The target is a RES domain-containing protein from Pseudomonadota.

Target sequence: MKLWRIATETRTYQADDLSGGGAAASPGRWNDDKQHVVYCAPTIAIAVLETAAHIDDAGLPLNRFLVEIQVPSDVWKRHEVAKLASLPPAWSAIPAGKASVSYGSIWLSSLRSPILLVPSVIVPEEHAALINPLHPESSKITAKVIRPFEYNRLFRR

Starting nanobody, numbered sequentially along its chain: QVQLVESGGGLVQPGGSLRLSCAASGFTDSIVAEGWFRQDPGKEREFVAALDVSNGFTAYADSVKGRFTISRDNAKNTLYLQMNNPKPEDTAVYYCARKTKVRRGGITRLELYWGQGTQVTVSS

Computed backbone of the complex, before any changes:
Amino acid sequence: MKLWRIATETRTYQADDLSGGGAAASPGRWNDDKQHVVYCAPTIAIAVLETAAHIDDAGLPLNRFLVEIQVPSDVWKRHEVAKLASLPPAWSAIPAGKASVSYGSIWLSSLRSPILLVPSVIVPEEHAALINPLHPESSKITAKVIRPFEYNRLFRR
Amino acid sequence: QVQLVESGGGLVQPGGSLRLSCAASGFTDSIVAEGWFRQDPGKEREFVAALDVSNGFTAYADSVKGRFTISRDNAKNTLYLQMNNPKPEDTAVYYCARKTKVRRGGITRLELYWGQGTQVTVSS
């Protein structure tokens, strides 16, 4: 199974980092402060849309890379799905609130599965994916940079 | 060459306490996380506690919350598990684990290392 991420590169974290340290320092919708998680998606298009939702008014983001995440089939078989009907009603709040953060935080702390599929807040019929770097099975997951990714002016006309 | 060595296991009475240690040596890669797992014969290893090395965040299995505490001594490169009020169901072989960040040939992964295990037996 392949998962995809549009990632930045910093002095601390390379674009293909699998530690989830960037999310621990700047939490997203599904993790709390200091909790490591890797945000990715089953398709490149969803990965692009999820990243594009955070483009600010300062201009198009630079220093982005398309990252391929390879998940072995025996690891993928252990993935969990957060069904839309079982999520708390405010999971899709903008900005993200305690409903989604608590749901993801409980999953991360439980270590019950290596991967959680969650609804995309932008396209709820499709999924984003979360990898728990603390789960033992995540050690079988690998990542590599495929190419630079450049948002063009069509995203911010 | 890399090693994790557990110590401090043994027999403990319910309501007592026991402290497990895990000494690490030979590691050169960046540490991401450390943790304790336990295993009954014939079962998969069960999560007990984890520590994020970069920020000190801790996570615990529900069955041990409030009773067990994970900690680290950076100077001694040693991970601890303080087991307070152990119960007979805590009887198991306890393993320490370490994850490091590895990048080779343009491919990144988190490498997982295990210790040899130390037996903890909680008598009734």

Nothing here is measured in a lab: every structure and every effect on binding is a computed prediction.

## Gly106Thr in CDR3

Would you expect Gly106Thr to loosen the binder's hold on the target? Yes, the predicted hold is far looser than that of the starting design, our initial reference. Gly106 only grazes the target's Asp16, Ala143 and Lys144, yet the variant cannot be placed with confidence. Such light contacts do not explain the loss; the loop may need glycine's small size or backbone freedom.

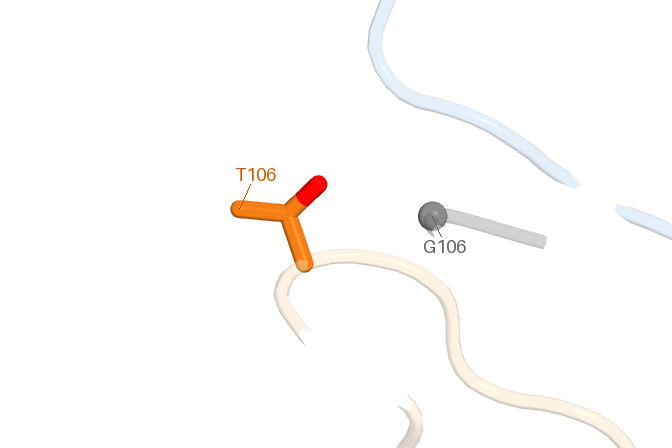
Gly106Thr laid onto the reference pose, with the old residue gray and the new orange; target residues, blue in close-ups, are too distant to be drawn here. Each close-up shows one of several predicted models, with close polar atoms joined by dashes; a bond that most other predictions lack is treated as absent in the text.

## Ile107Pro in CDR3

Is the nanobody a worse binder after Ile107Pro than the reference is? Yes, it is predicted to bind far worse. Ile107 rests against Thr142 on a target strand, and with proline no reliable pose emerges. Proline restricts the backbone, which may disturb the neighbouring backbone hydrogen bond between binder Thr108 and target Ala143.

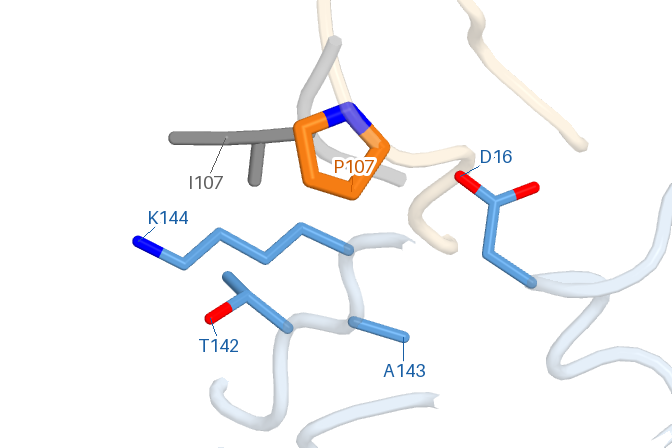
Ile107Pro laid onto the reference pose, beside target Asp16, Thr142, Ala143 and Lys144.

## Glu111Tyr in CDR3

Do you think Glu111Tyr pushes affinity up or down? Down, and steeply, in the prediction. Glu111 has no steady contact with the target, so the contacts cannot explain why the variant's placement becomes uncertain. An effect on the loop's own shape is one possibility.

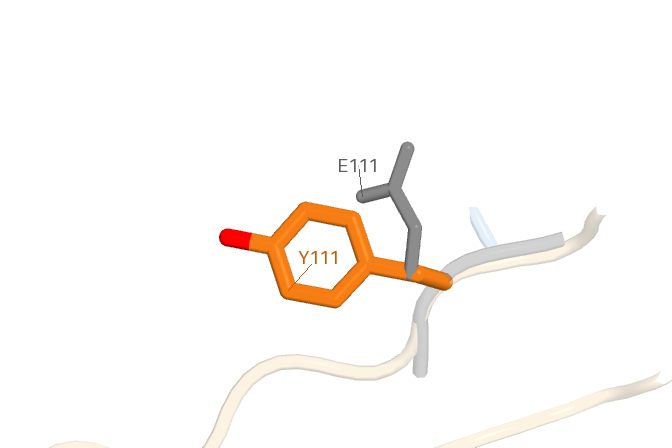
Glu111Tyr laid onto the reference pose, with no target residue near enough to draw.

## Phe57Tyr in CDR2

Would you expect Phe57Tyr to weaken the binder's grip? No, the modelled grip is far tighter, and this variant becomes the reference. Tyrosine keeps phenylalanine's packing against target Lys34 and Gln35 and adds a hydrogen bond to Gln35. The binder's framework Phe47 also gains contact with target Ser110. A ring tipped with a hydroxyl seems well suited to this polar target loop.

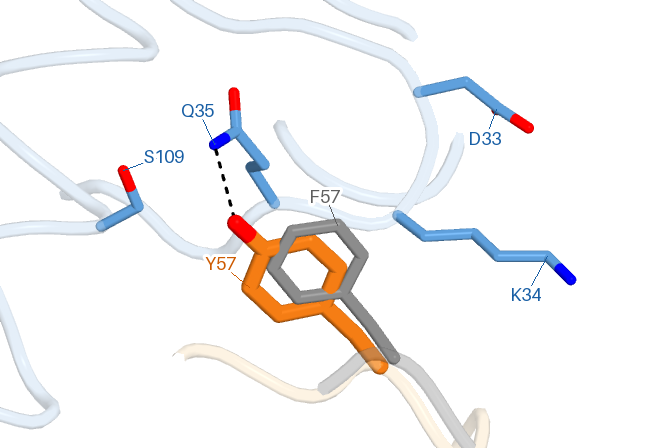
Phe57Tyr with target Asp33, Lys34, Gln35 and Ser109.

## Leu110Gly in CDR3

Does Leu110Gly make a worse binder than the reference? Yes, computed binding is far worse. Leu110 lies against target Leu18 and Pro133, while the glycine variant has no dependable pose. Removing the side chain probably empties a hydrophobic contact and may also make the loop floppier.

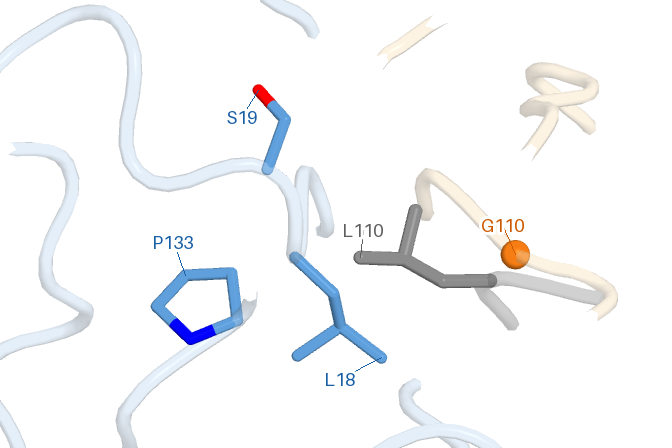
Leu110Gly laid onto the reference pose, near target Leu18, Ser19 and Pro133.

## Asn55Asp in CDR2

Which way would you say Asn55Asp moves affinity? Down, by a large predicted margin. Asn55 touches target Lys34 and hydrogen-bonds to its backbone; with aspartate, the binder's position is uncertain. Aspartate has nearly the same shape, so the likely cause is its negative charge or the loss of the amide's hydrogen-bond donor.

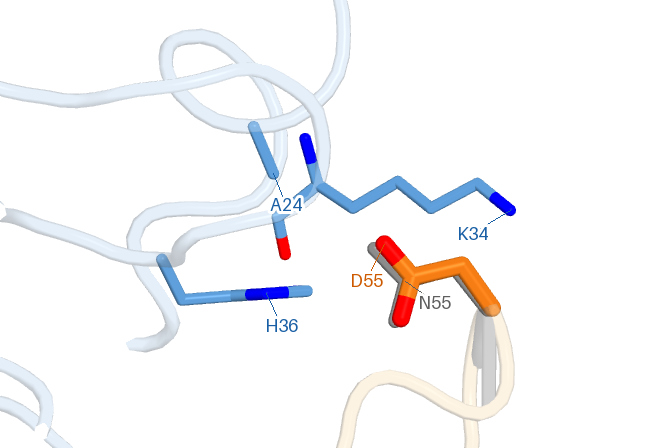
Asn55Asp laid onto the reference pose, near target Ala24, Lys34 and His36.

## Thr108Lys in CDR3

Should Thr108Lys loosen the hold on the target? Yes, the predicted hold loosens greatly. Thr108 nestles against target Asp16 and hydrogen-bonds to it, while its backbone pairs with that of target Ala143. Lysine might look attractive beside an aspartate, but it yields no convincing complex. Its long side chain probably cannot reproduce threonine's close fit.

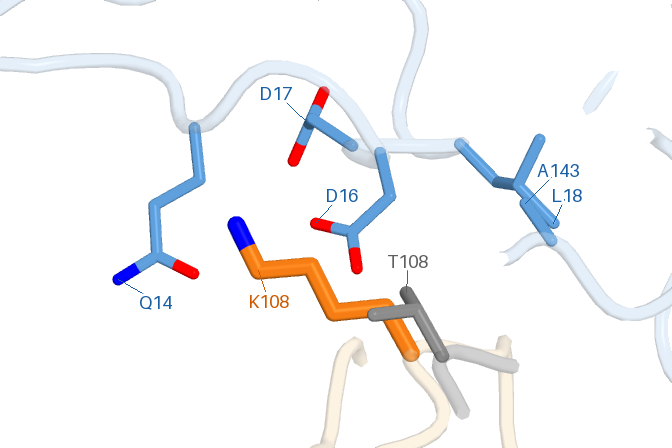
Thr108Lys with target Gln14, Asp16, Asp17, Leu18 and Ala143.

## Ile107Asn in CDR3

Is binding poorer with Ile107Asn than in the reference? Yes, it is modelled as far poorer. Isoleucine leans on target Thr142, whereas asparagine leaves the pose in doubt. Since asparagine and proline both fare badly, isoleucine's branched, nonpolar side chain probably matters in itself, beyond any backbone strain from proline.

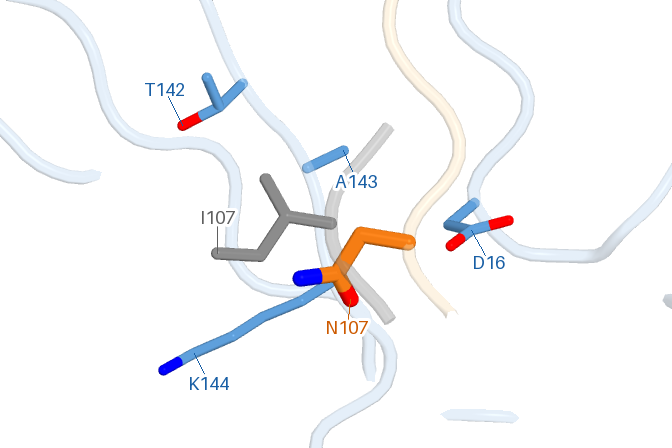
Ile107Asn laid onto the reference pose, beside target Asp16, Thr142, Ala143 and Lys144.

## Arg103Phe in CDR3

In your view, does Arg103Phe raise or lower affinity? It lowers predicted affinity sharply. Arg103 lies along target Gln14 and forms a salt bridge with target Asp16. The variant has no trustworthy pose, plausibly because an uncharged ring offers that acidic side chain no partner.

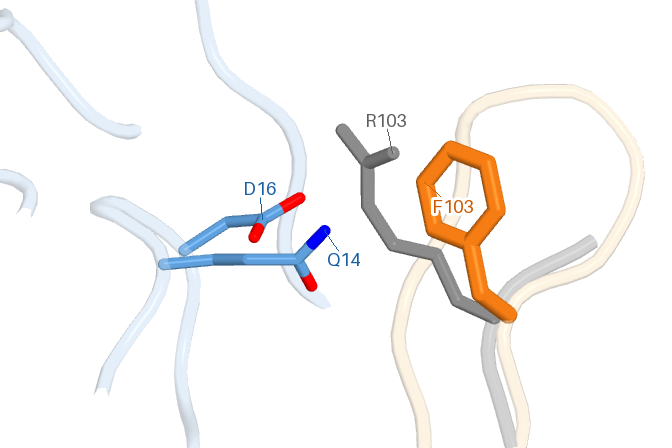
Arg103Phe with target Gln14 and Asp16.

## Asp52Phe in CDR2

Would you expect Asp52Phe to loosen the binder's hold? No, it tightens the predicted hold, and it joins Phe57Tyr in the reference. Asp52 sits against target His36; phenylalanine keeps that contact and reaches target Pro133 and Leu134, a nonpolar patch that probably suits a ring better than a charge. Elsewhere, binder Phe37 gains target Leu111 and binder Ala50 gains target Leu134, while binder Phe47 and Ala59 lose their packing against target Ser110 and Ser109, respectively.

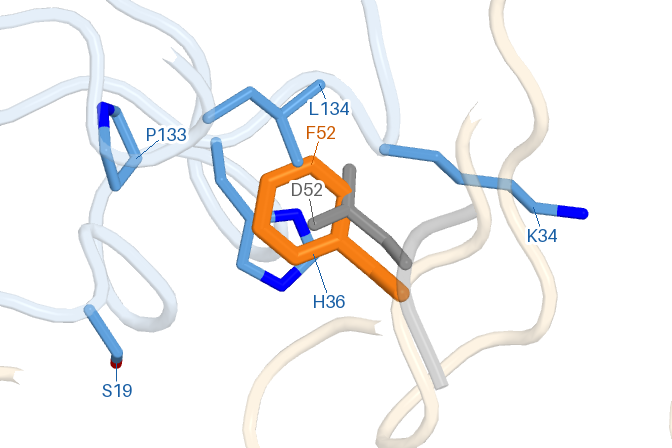
Asp52Phe with target Ser19, Lys34, His36, Pro133 and Leu134.

## Leu110Ala in CDR3

Is the nanobody a worse binder after Leu110Ala? Yes, it is predicted to bind worse than the reference. Leucine covers target Leu18, Ser19 and Pro133. Alanine instead meets target Ser139, as binder Lys99 now does too, but this apparently falls short of compensating. Together with the glycine result, it suggests that the site needs hydrophobic bulk.

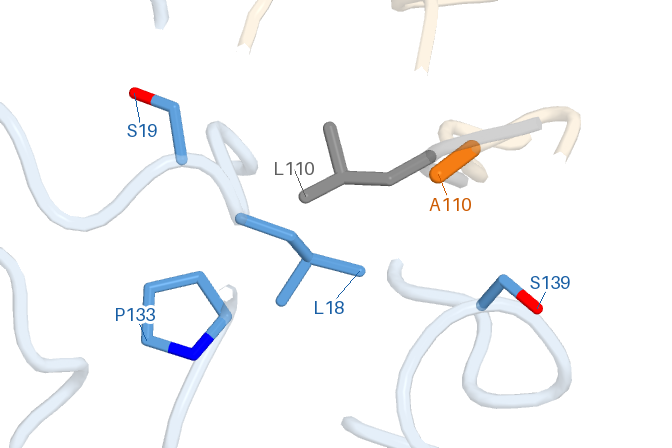
Leu110Ala with target Leu18, Ser19, Pro133 and Ser139.

## Tyr57Asn in CDR2

Do you think Tyr57Asn pushes affinity up or down? Neither, by the prediction, so the reference keeps tyrosine. Asparagine gives up target Gln35 but fits against target Lys34 and His36, hydrogen-bonding to the Lys34 backbone and to His36.

Other contacts rearrange. Binder Asn55 switches its hydrogen bond from that backbone to His36, binder Ser54 loses its bond to His36, and binder Lys101 trades a salt bridge with target Asp17 for a hydrogen bond to target Gln14. Gains and losses seem to balance, hinting that hydrogen bonding matters more at position 57 than a ring does.

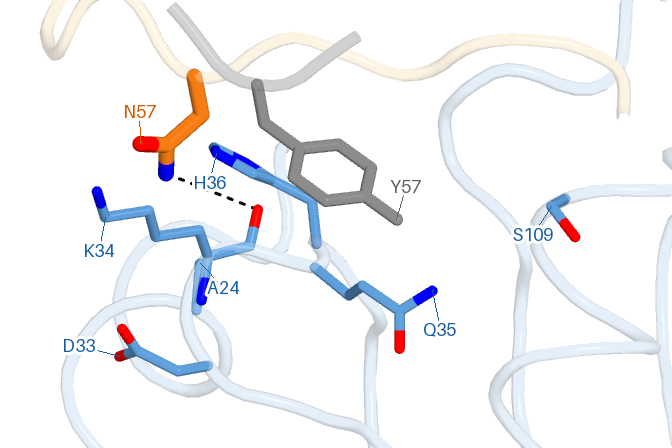
Tyr57Asn with target Asp33, Lys34, Gln35 and His36 among the residues drawn.

## Ser54Asp in CDR2

Would Ser54Asp slacken the grip on the target? No, the computed grip is about the same, and serine stays. Aspartate retains serine's hydrogen bond to target His36, presses against that residue and adds a bond to target Tyr13, while binder Arg103 loses its packing against target Gln14. The cost of drawing a charge out of water may offset the added contacts.

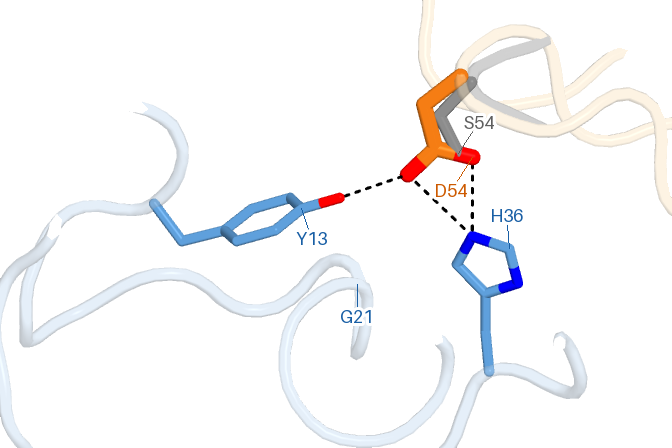
Ser54Asp with target Tyr13, Gly21 and His36.

## Phe52His in CDR2

Does Phe52His leave a worse binder than the reference? No, predicted binding is similar, and phenylalanine is retained. Histidine keeps target His36 and Leu134 but not Pro133. Binder Phe47 and Ala59 regain target Ser110 and Ser109, while binder Leu110 loses target Ser19. Either ring appears able to fill this site.

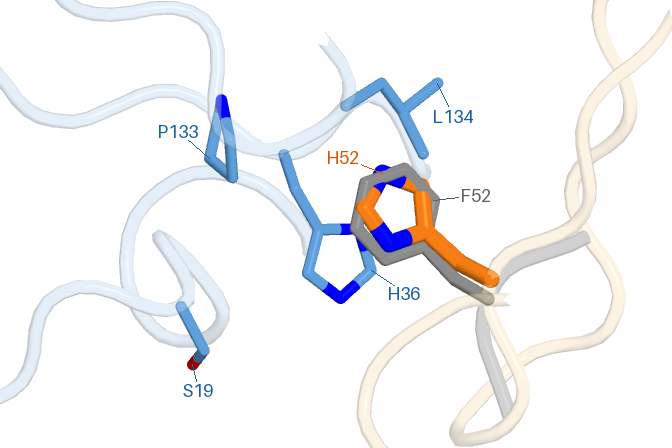
Phe52His with target Ser19, His36, Pro133 and Leu134.

## Ala59Val in CDR2

Where would you guess Ala59Val takes affinity, up or down? In neither direction, as modelled, so alanine remains. Alanine just brushes target Ser109 and Leu134, and valine settles against both. The fuller contact brings no clear gain, suggesting that this spot has room but contributes little.

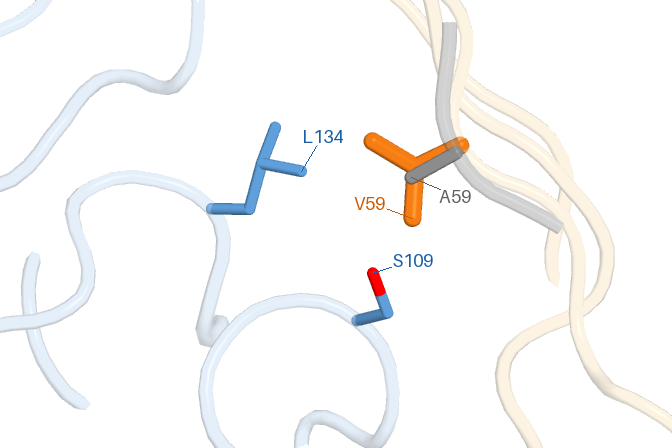
Ala59Val with target Ser109 and Leu134.

## Lys101Val in CDR3

Would you expect Lys101Val to loosen the hold? No, the predicted hold is essentially unchanged, and the reference stands. Valine loses lysine's salt bridge with target Asp17 and makes no steady contact of its own. Binder Thr108 and Leu110 also stop packing against target Asp16 and Ser19, respectively. The bridge seems dispensable, perhaps because water satisfies these charges about as well.

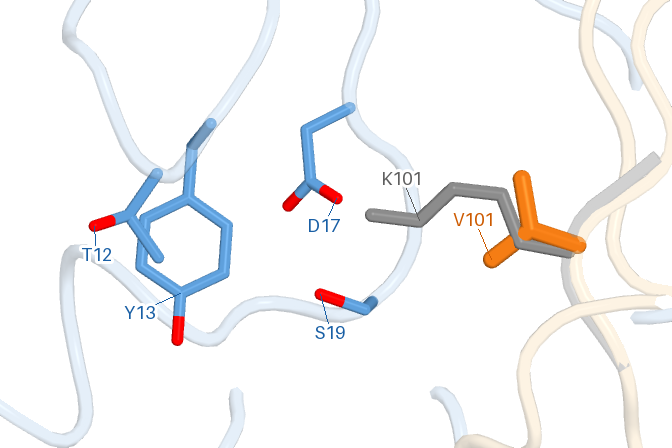
Lys101Val with target Thr12, Tyr13, Asp17 and Ser19.

## Arg109Asn in CDR3

Is the binder worse after Arg109Asn than the reference is? No, it is expected to bind about equally, and the mutation is not kept. Arg109 only skims target Leu18, Ser139, Ile141 and Thr142. Asparagine hydrogen-bonds to the Ser139 backbone and rests on Thr142, while binder Thr108 loses its packing against target Asp16. These changes may cancel.

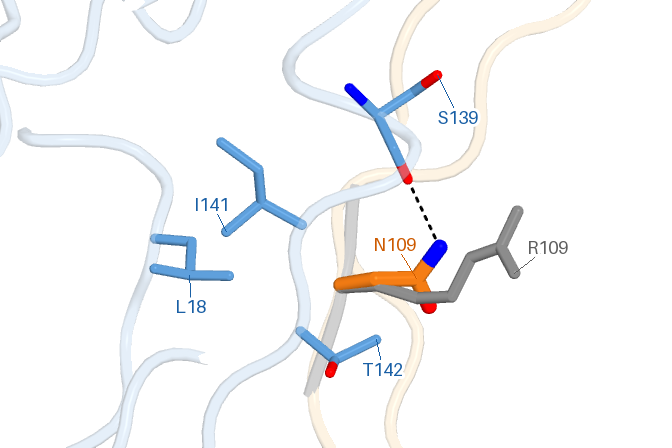
Arg109Asn with target Leu18, Ser139, Ile141 and Thr142.

## Ser54Tyr in CDR2

What is your opinion: does Ser54Tyr send affinity up or down? Neither, it seems from the prediction, and serine again stays. Tyrosine gives up the hydrogen bond to target His36 and makes only glancing contact with target Thr12 and Tyr13. With serine, aspartate and tyrosine faring alike, position 54 looks permissive.

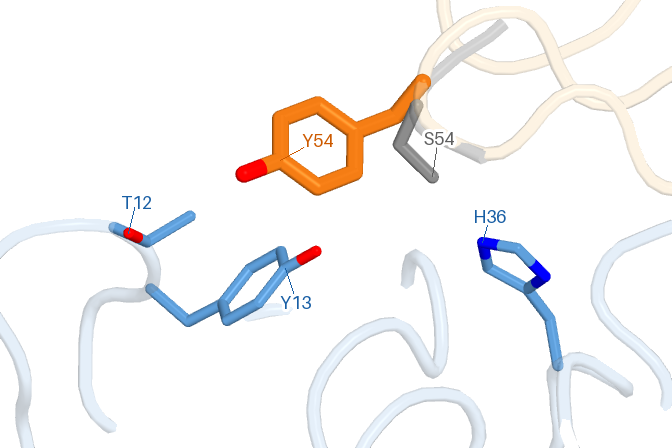
Ser54Tyr with target Thr12, Tyr13 and His36.

## What the target wants from a binder

The best design carries Asp52Phe/Phe57Tyr and is predicted to bind far better than the start, with a confidently modelled interface.

Final sequence: QVQLVESGGGLVQPGGSLRLSCAASGFTDSIVAEGWFRQDPGKEREFVAALFVSNGYTAYADSVKGRFTISRDNAKNTLYLQMNNPKPEDTAVYYCARKTKVRRGGITRLELYWGQGTQVTVSS

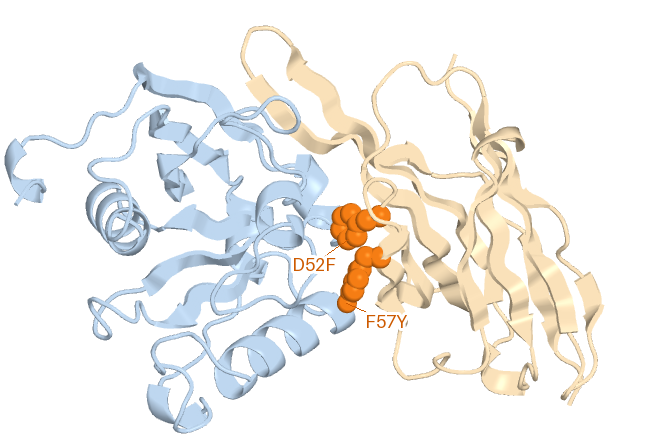
The whole final complex, with the target pale blue, the binder pale orange and the Asp52Phe/Phe57Tyr side chains as orange spheres.

In CDR2, the predictions favor a ring at position 52, phenylalanine or histidine, against target His36 and Leu134. At 57 they favor a side chain that both packs and hydrogen-bonds along the target's Lys34 to His36 loop, as tyrosine and asparagine do. At 55 they strongly prefer neutral asparagine to aspartate.

In CDR3, they favor keeping the residues that appear to carry the interface: positive Arg103 and compact, hydrogen-bonding Thr108 at target Asp16, nonpolar Ile107 on target Thr142, and bulky Leu110 against target Leu18 and Pro133. The binder's Lys99 and framework residues Phe37, Glu44 and Phe47 also contact the target, but their importance is untested.

The changes to avoid, by these predictions, are shrinking binder residue 110 or introducing phenylalanine at 103, proline or asparagine at 107, or lysine at 108. Binder Gly106 and Glu111 are also best kept, despite making little or no contact. Positions 54, 59, 101 and 109 tolerate the mutations tried, but none of these improves predicted binding, even when it adds contacts.